Q: What surface of the target does this antibody Fv cover?

A: It is modelled against a patch of loops, with adjoining helix and strand residues, on coenzyme F420 hydrogenase subunit delta (frhD) from Methanocaldococcus jannaschii. All structures and effects here are computed predictions, and real binding may differ.

Q: Here is the target: MNETMKAEIESQDDELFDLTPSYLKKEIMVLACGNILFADDGFSVHVIEKLNKILTDKEKQKIALVDAGAGAPQQVLTLIDENSKTKKIIVVDVIDWGIKPGEIKIIEKDELPNPKYHRLDSHDWPLAPLLREVAEKYNIEVKVVGCQAKYISEPDVYIGLSEEVEKAVDKAVEIILRELRGD

And here is the starting Fv: VH: QVQLVQSGAEVKKPGASVKVSCKASGYTFTWYWMHWVRQAPGQGLEWMGDINPRSGGTYYAEKFQGRVTMTRDTSISTAYMELSRLRSDDTAVYYCARGYYRMWYGRFDYWGQGTTVTVSS VL: DIQMTQSPSFLSASVGDRVTITCRASQGISSYLAWYQQKPEKAPKRLIYAASSLQSGVPSRFSGSGSGTEFTLTISSLQPEDFATYYCQQWNTYPYTFGQGTKLEIK

Backbone model:
Amino acid sequence: MNETMKAEIESQDDELFDLTPSYLKKEIMVLACGNILFADDGFSVHVIEKLNKILTDKEKQKIALVDAGAGAPQQVLTLIDENSKTKKIIVVDVIDWGIKPGEIKIIEKDELPNPKYHRLDSHDWPLAPLLREVAEKYNIEVKVVGCQAKYISEPDVYIGLSEEVEKAVDKAVEIILRELRGD
Amino acid sequence: QVQLVQSGAEVKKPGASVKVSCKASGYTFTWYWMHWVRQAPGQGLEWMGDINPRSGGTYYAEKFQGRVTMTRDTSISTAYMELSRLRSDDTAVYYCARGYYRMWYGRFDYWGQGTTVTVSS
Amino acid sequence: DIQMTQSPSFLSASVGDRVTITCRASQGISSYLAWYQQKPEKAPKRLIYAASSLQSGVPSRFSGSGSGTEFTLTISSLQPEDFATYYCQQWNTYPYTFGQGTKLEIK
Repeated sequence: MNETMKAEIESQDDELFDLTPSYLKKEIMVLACGNILFADDGFSVHVIEKLNKILTDKEKQKIALVDAGAGAPQQVLTLIDENSKTKKIIVVDVIDWGIKPGEIKIIEKDELPNPKYHRLDSHDWPLAPLLREVAEKYNIEVKVVGCQAKYISEPDVYIGLSEEVEKAVDKAVEIILRELRGD
Repeated sequence: QVQLVQSGAEVKKPGASVKVSCKASGYTFTWYWMHWVRQAPGQGLEWMGDINPRSGGTYYAEKFQGRVTMTRDTSISTAYMELSRLRSDDTAVYYCARGYYRMWYGRFDYWGQGTTVTVSS
Repeated sequence: DIQMTQSPSFLSASVGDRVTITCRASQGISSYLAWYQQKPEKAPKRLIYAASSLQSGVPSRFSGSGSGTEFTLTISSLQPEDFATYYCQQWNTYPYTFGQGTKLEIK
């Protein structure tokens, strides 16, 4: 065994102290909320799966695709701080806005509930006011790409989207790509 | 099938405490907020507060701050509401109600059957 | 706290009538409003959420409208089973608050 291998091992030790999650090192976050097990609640997972196939490796250097699952989107948001590289968050979710199933509503930062009216610590915040608070605090752009659900099967397991929401997946991908590519 | 089953009726004296339970079934308990709402006889609905069963974090309406404690036991999918230093005007039906976790729709889709608490001297 | 004021507090109507109940918020609540029906000795039942979205299984004679501070619940053709107390509820801002209720009785 030779001296060159020892030197390479010793030089790598200094990098072990960077514990920042990789998605906070990228300028754009696409945050998928929802659970694929509950019919239309899986909408966002289908959207980010398509984006993952479409985005180039170069684009993925700047864009984090984050599947937060049903339970973790608040945890993702609470890890953002002044040292994070995040400049834009696109949230993908189903909504219940009283519009036609499969229709997409874009919700902007100023349409989110005002965090001033919530008694908050970061782990117990409802998602929408937390998103607004984090975005205002760190000057982050926000869009919510919401699809009107037709059917959410919870508590019953049903894997698969309604016809209307399935058709909306491609629309949502197109909208998000325009946002990601500067349209 | 979502069910919220509450503990039985209680009769208490002023100054005592009451602890109402709400056992959830038919869904993943930690994915939904649990709210507590009461209704005095012949009166409207009054929101008391909620608990996030994942973290145990709570928010209490100011009227009940200092007298109410909301807890949960995730191992048995059960939420609890305790109200202390009871007064006669705490006589009411107490409901647990499930709210959607993502908050887009902080509305109560399933309710417990209610627990009557009577406070009399 | 956001105060929710319903009008009227009491309403007497006949089967087949069109009934309108209003709910006013003391501050803007966007579309974050739900309507509940409660019958005696029963838990409330959600009718409308997000101001205008009809809960699955609720008859189409029920409708909701409004945004901001003014909201309405309409029953287009009153049926015998609709005699109940109706509550609006805002979920925009903690603490969540209910209107005082509207009792709807058969004439």

How are residues named?

A: Numbering is sequential along each chain, with no antibody scheme. Binder residues are marked heavy or light, and all others belong to the target. Each step builds on the current lead, initially the starting Fv.

Q: What does heavy M103G do in CDR-H3?

A: It is predicted to destabilize the complex. Glycine removes the side chain and loosens the backbone, but neither version docks reliably, so contacts cannot explain the result.

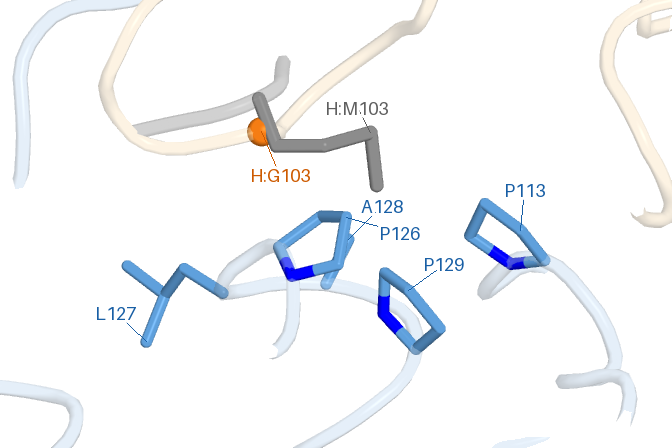
Heavy M103G is shown near target P113, L127 and A128, with the old side chain gray, the new residue orange and the target blue. Here and below, any dashes link polar atoms that lie close in one sampled model; a bond that most other predictions lack is treated as absent in the text.

Q: And heavy M103F?

A: Predicted binding stays about level, so the start remains the current lead. The ring rests against P113, A128 and P129, but methionine has no dependable placement for comparison.

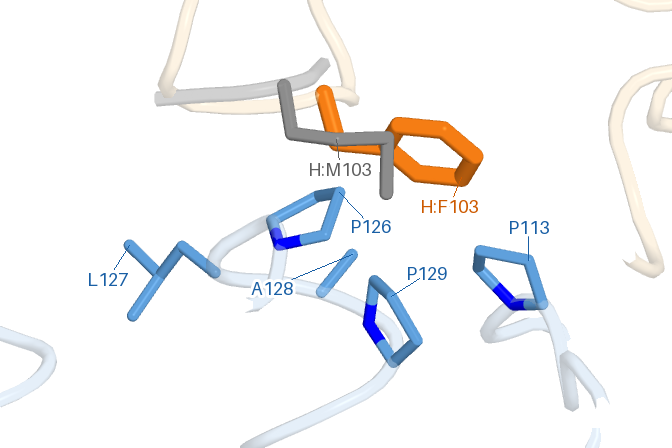
Heavy M103F is shown with target P113, A128 and P129.

Q: What about heavy W104V, next door?

A: The modelled interaction is essentially unchanged, and tryptophan stays. Docking is uncertain with either residue, so this says little about which size fits.

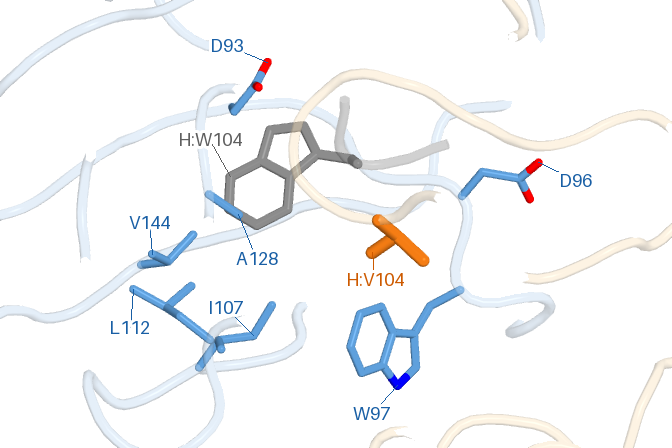
Heavy W104V is shown with target W97, I107 and L112.

Q: How does heavy M103L fare?

A: It is predicted to boost binding and becomes the current lead. The Fv now has a credible placement, with leucine against D93 and L127. Branched and less flexible than methionine, it may settle more readily between that strand and helix.

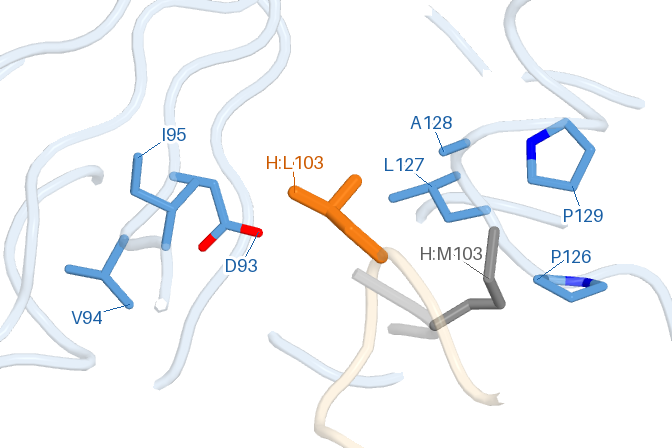
Heavy M103L is shown with target D93, L127 and A128.

Q: What happens with heavy T28R/W104F?

A: Predicted stability hardly moves, and neither change is kept. In CDR-H1, heavy T28 hydrogen-bonds to E154, whereas arginine forms a salt bridge with D41 and lies against I152 and E154. Phenylalanine retains tryptophan's contacts with W97 and I107, adding L112, P113 and A128. The Fv shifts, taking heavy W31 from N35, F38 and A70 to D41 and V94. Gains and losses may cancel.

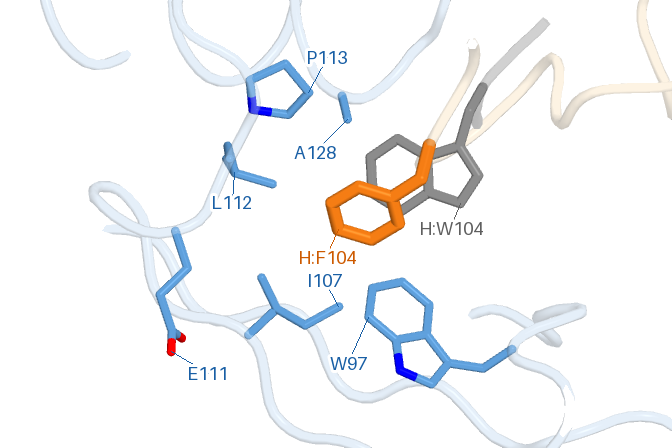
Heavy W104F is shown with target W97, I107, L112 and P113.

Q: And heavy Y59N/Y105S?

A: The modelled interaction gets much stronger, and both changes enter the current lead. In CDR-H2, heavy Y59 leans on R119, while asparagine hydrogen-bonds to W125. In CDR-H3, serine preserves tyrosine's contact with P126. Light W91 gains W97 and light T93 bonds to the N114 backbone, though light Y32 leaves E111 and L112. Smaller side chains may let the Fv seat better, but this step cannot divide the credit.

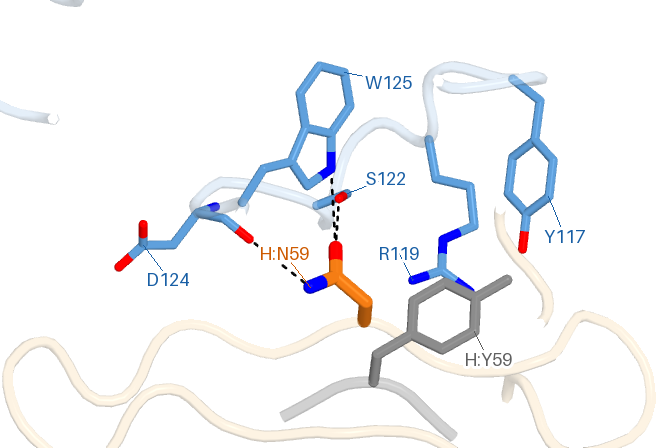
Heavy Y59N is shown with target R119, D124 and W125.

Q: What about heavy N52Y with light S31M?

A: The pair is predicted to diminish binding sharply and is dropped. Heavy N52 in CDR-H2 hydrogen-bonds to D124, while tyrosine only grazes H123 and D124. In CDR-L1, methionine reaches E111 where serine just brushes W97. The Fv moves, and heavy W33 also loses D124, so disruption around that aspartate is a plausible cause.

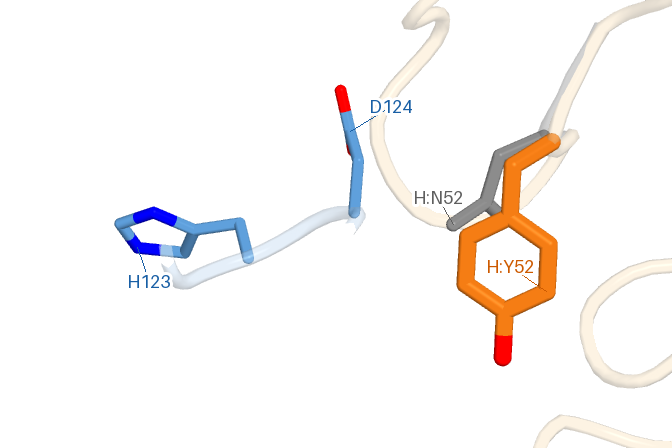
Heavy N52Y is shown near target H123 and D124, with the old binder overlaid on the new pose.

Q: How does heavy N59Y/Y101L compare?

A: It is predicted to destabilize the complex greatly. Restoring tyrosine trades the W125 hydrogen bond for contact with L120. In CDR-H3, heavy Y101 only skims D41, V94 and I152, and leucine is similarly marginal at P126. Heavy W33 loses W125, and heavy Y100 swaps D96 for D41. This fits a preference for heavy N59 without isolating it.

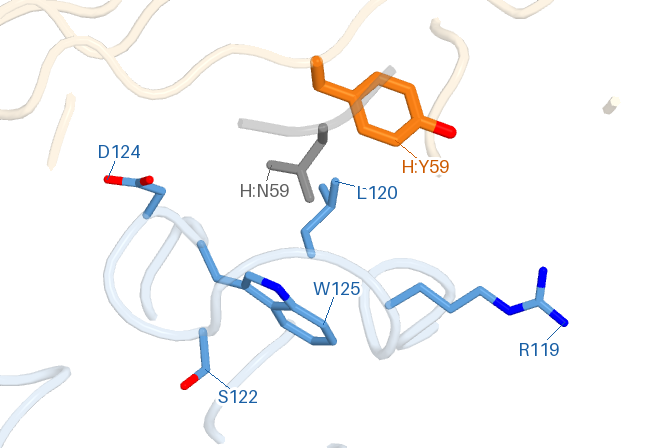
Heavy N59Y is shown with target R119, L120 and W125.

Q: What does heavy W31F/W33T do in CDR-H1?

A: The modelled interaction gets far weaker, so the current lead stands. Phenylalanine keeps the contacts with F38 and E154. Heavy W33, however, spans D124, W125 and P126, and threonine reaches only W125. The Fv repositions, losing the bond from heavy S55 to D124. Removing the broad ring at heavy 33 seems the likelier cause.

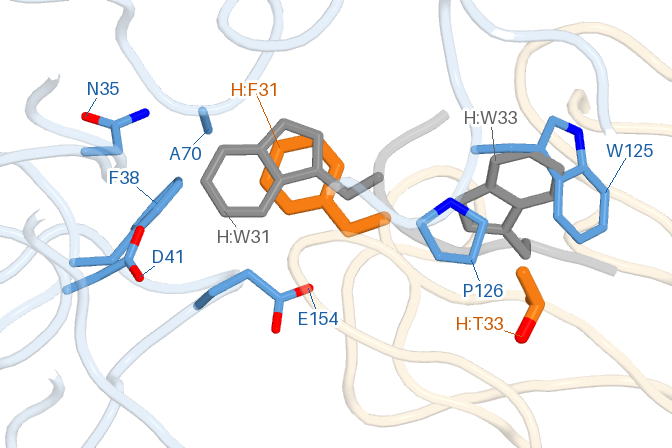
Heavy W31F/W33T is shown with target F38, W125, P126 and E154.

Q: And heavy W31Y/R107Y?

A: This step is predicted to stabilize the complex slightly, and both changes carry forward. Heavy Y31 keeps F38 and E154, adds A70 and hydrogen-bonds to D41, a natural partner for a hydroxyl. At heavy 107 in CDR-H3, either residue bonds to the D96 backbone. Heavy Y32 gains a bond to E154, while heavy W104 loses P113 and A128. The new polar contacts may explain the small gain, though either change could be responsible.

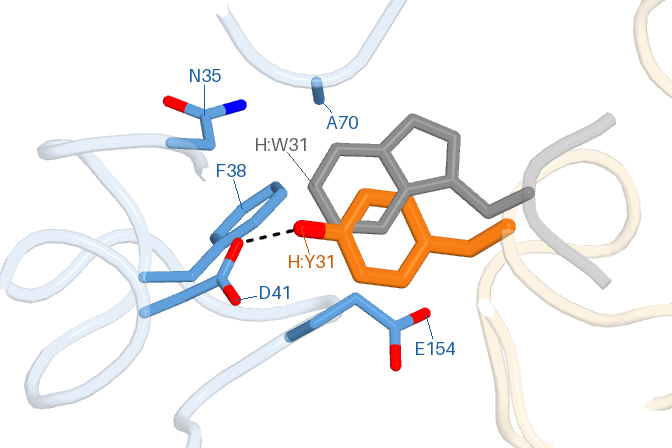
Heavy W31Y is shown with target F38, D41, A70 and E154.

Q: What follows from heavy Y31W/W104A?

A: A much weaker modelled interaction, so neither is kept. Beforehand, heavy Y31 bonds to D41 and heavy W104 nestles among I95, W97 and I107. Afterwards, no reliable docking emerges. Since earlier leads dock with heavy W31, stripping the large hydrophobic ring from heavy 104 is the stronger suspect.

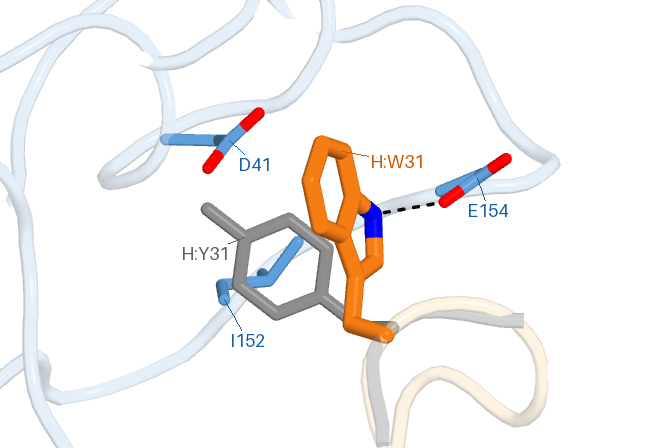
Heavy Y31W is shown near target D41, I152 and E154, with the old binder overlaid on the new pose.

Q: What about heavy G26M with light S53H?

A: Together they are predicted to diminish binding. Heavy G26 in CDR-H1 just brushes P155, and methionine finds no lasting partner. In CDR-L2, histidine keeps serine's bond to the W97 backbone and adds another to that of G98. Heavy Y31 loses F38, but other bonds form, so the contacts do not clearly explain the decline.

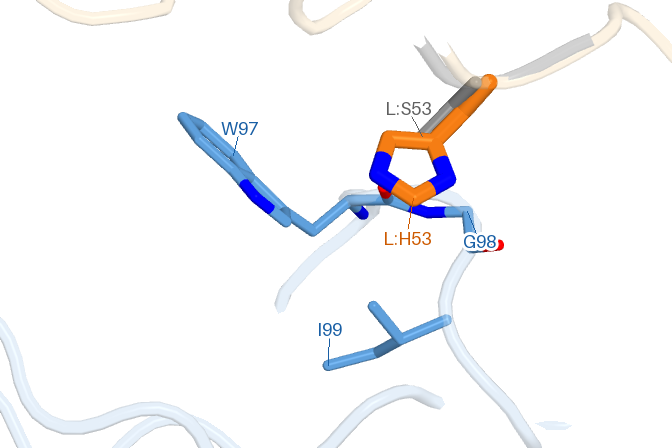
Light S53H is shown with target W97, G98 and I99.

Q: And heavy L103I with light N92I?

A: The modelled interaction gets far weaker. Heavy L103 touches D93, L127, A128 and V144 and pairs backbone to backbone with A128. Isoleucine exchanges D93 for V91 and loses that bond. In CDR-L3, light I92 keeps the backbone bond to N114 and adds P113. The bonds from heavy Y31 to D41 and heavy Y32 to E154 disappear. Branching nearer the backbone may distort CDR-H3, although the light change could contribute.

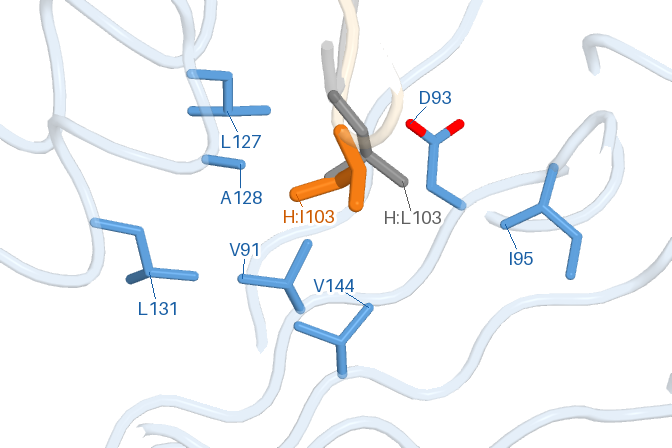
Heavy L103I is shown with target V91, D93, A128 and V144.

Q: How does heavy T58E/L103Y fare?

A: It is predicted to destabilize the complex severely. In CDR-H2, glutamate bonds to H123 where threonine has no steady partner. Tyrosine lies along P113, P126, A128 and P129, giving up leucine's contacts with D93, L127 and V144 and its backbone bond. Heavy Y31, heavy Y32 and heavy N59 lose their bonds to D41, E154 and W125. The ring may not fit leucine's niche, as phenylalanine's similar placement suggests, but the two changes are not separated.

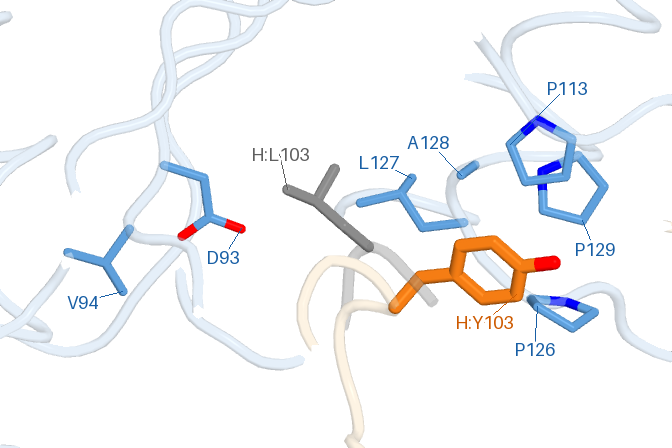
Heavy L103Y is shown with target D93, P113, P126 and P129.

Q: Which variant ranks highest overall?

A: The one carrying heavy W31Y/Y59N/M103L/Y105S/R107Y, with a confidently modelled interface and far stronger predicted binding than the start. Its sequence is: VH: QVQLVQSGAEVKKPGASVKVSCKASGYTFTYYWMHWVRQAPGQGLEWMGDINPRSGGTNYAEKFQGRVTMTRDTSISTAYMELSRLRSDDTAVYYCARGYYRLWSGYFDYWGQGTTVTVSS VL: DIQMTQSPSFLSASVGDRVTITCRASQGISSYLAWYQQKPEKAPKRLIYAASSLQSGVPSRFSGSGSGTEFTLTISSLQPEDFATYYCQQWNTYPYTFGQGTKLEIK

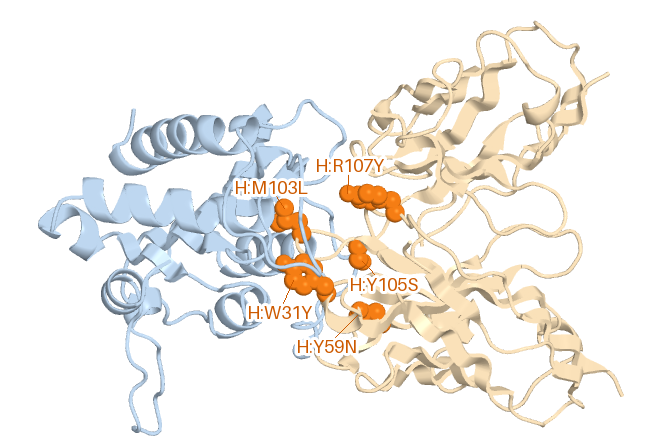
The final complex is shown with the target pale blue, the binder pale orange and side chains that differ from the start as orange spheres.

Q: So what does this target want from a binder?

A: The predictions favor a CDR-H3 combining charge with hydrophobic fit: heavy R102 forming salt bridges with D41 and D93, leucine at heavy 103 against L127, A128 and V144, and an aromatic ring at heavy 104 beside W97 and I107. Only leucine's benefit is isolated by a single change.

Around that core, they favor tyrosine at heavy 31 near D41, if only slightly, tryptophan at heavy 33 across D124 to P126, and small polar residues at heavy 52, 59 and 105. Light Y32, light Y49 and light W91 surround W97 with rings.

They argue against glycine at heavy 103 and, on paired evidence, isoleucine or tyrosine there, tyrosine at heavy 52 or 59, and small side chains at heavy 33 or 104 once the Fv is well seated. Extra contacts at the rim do not appear to repay a disturbed core.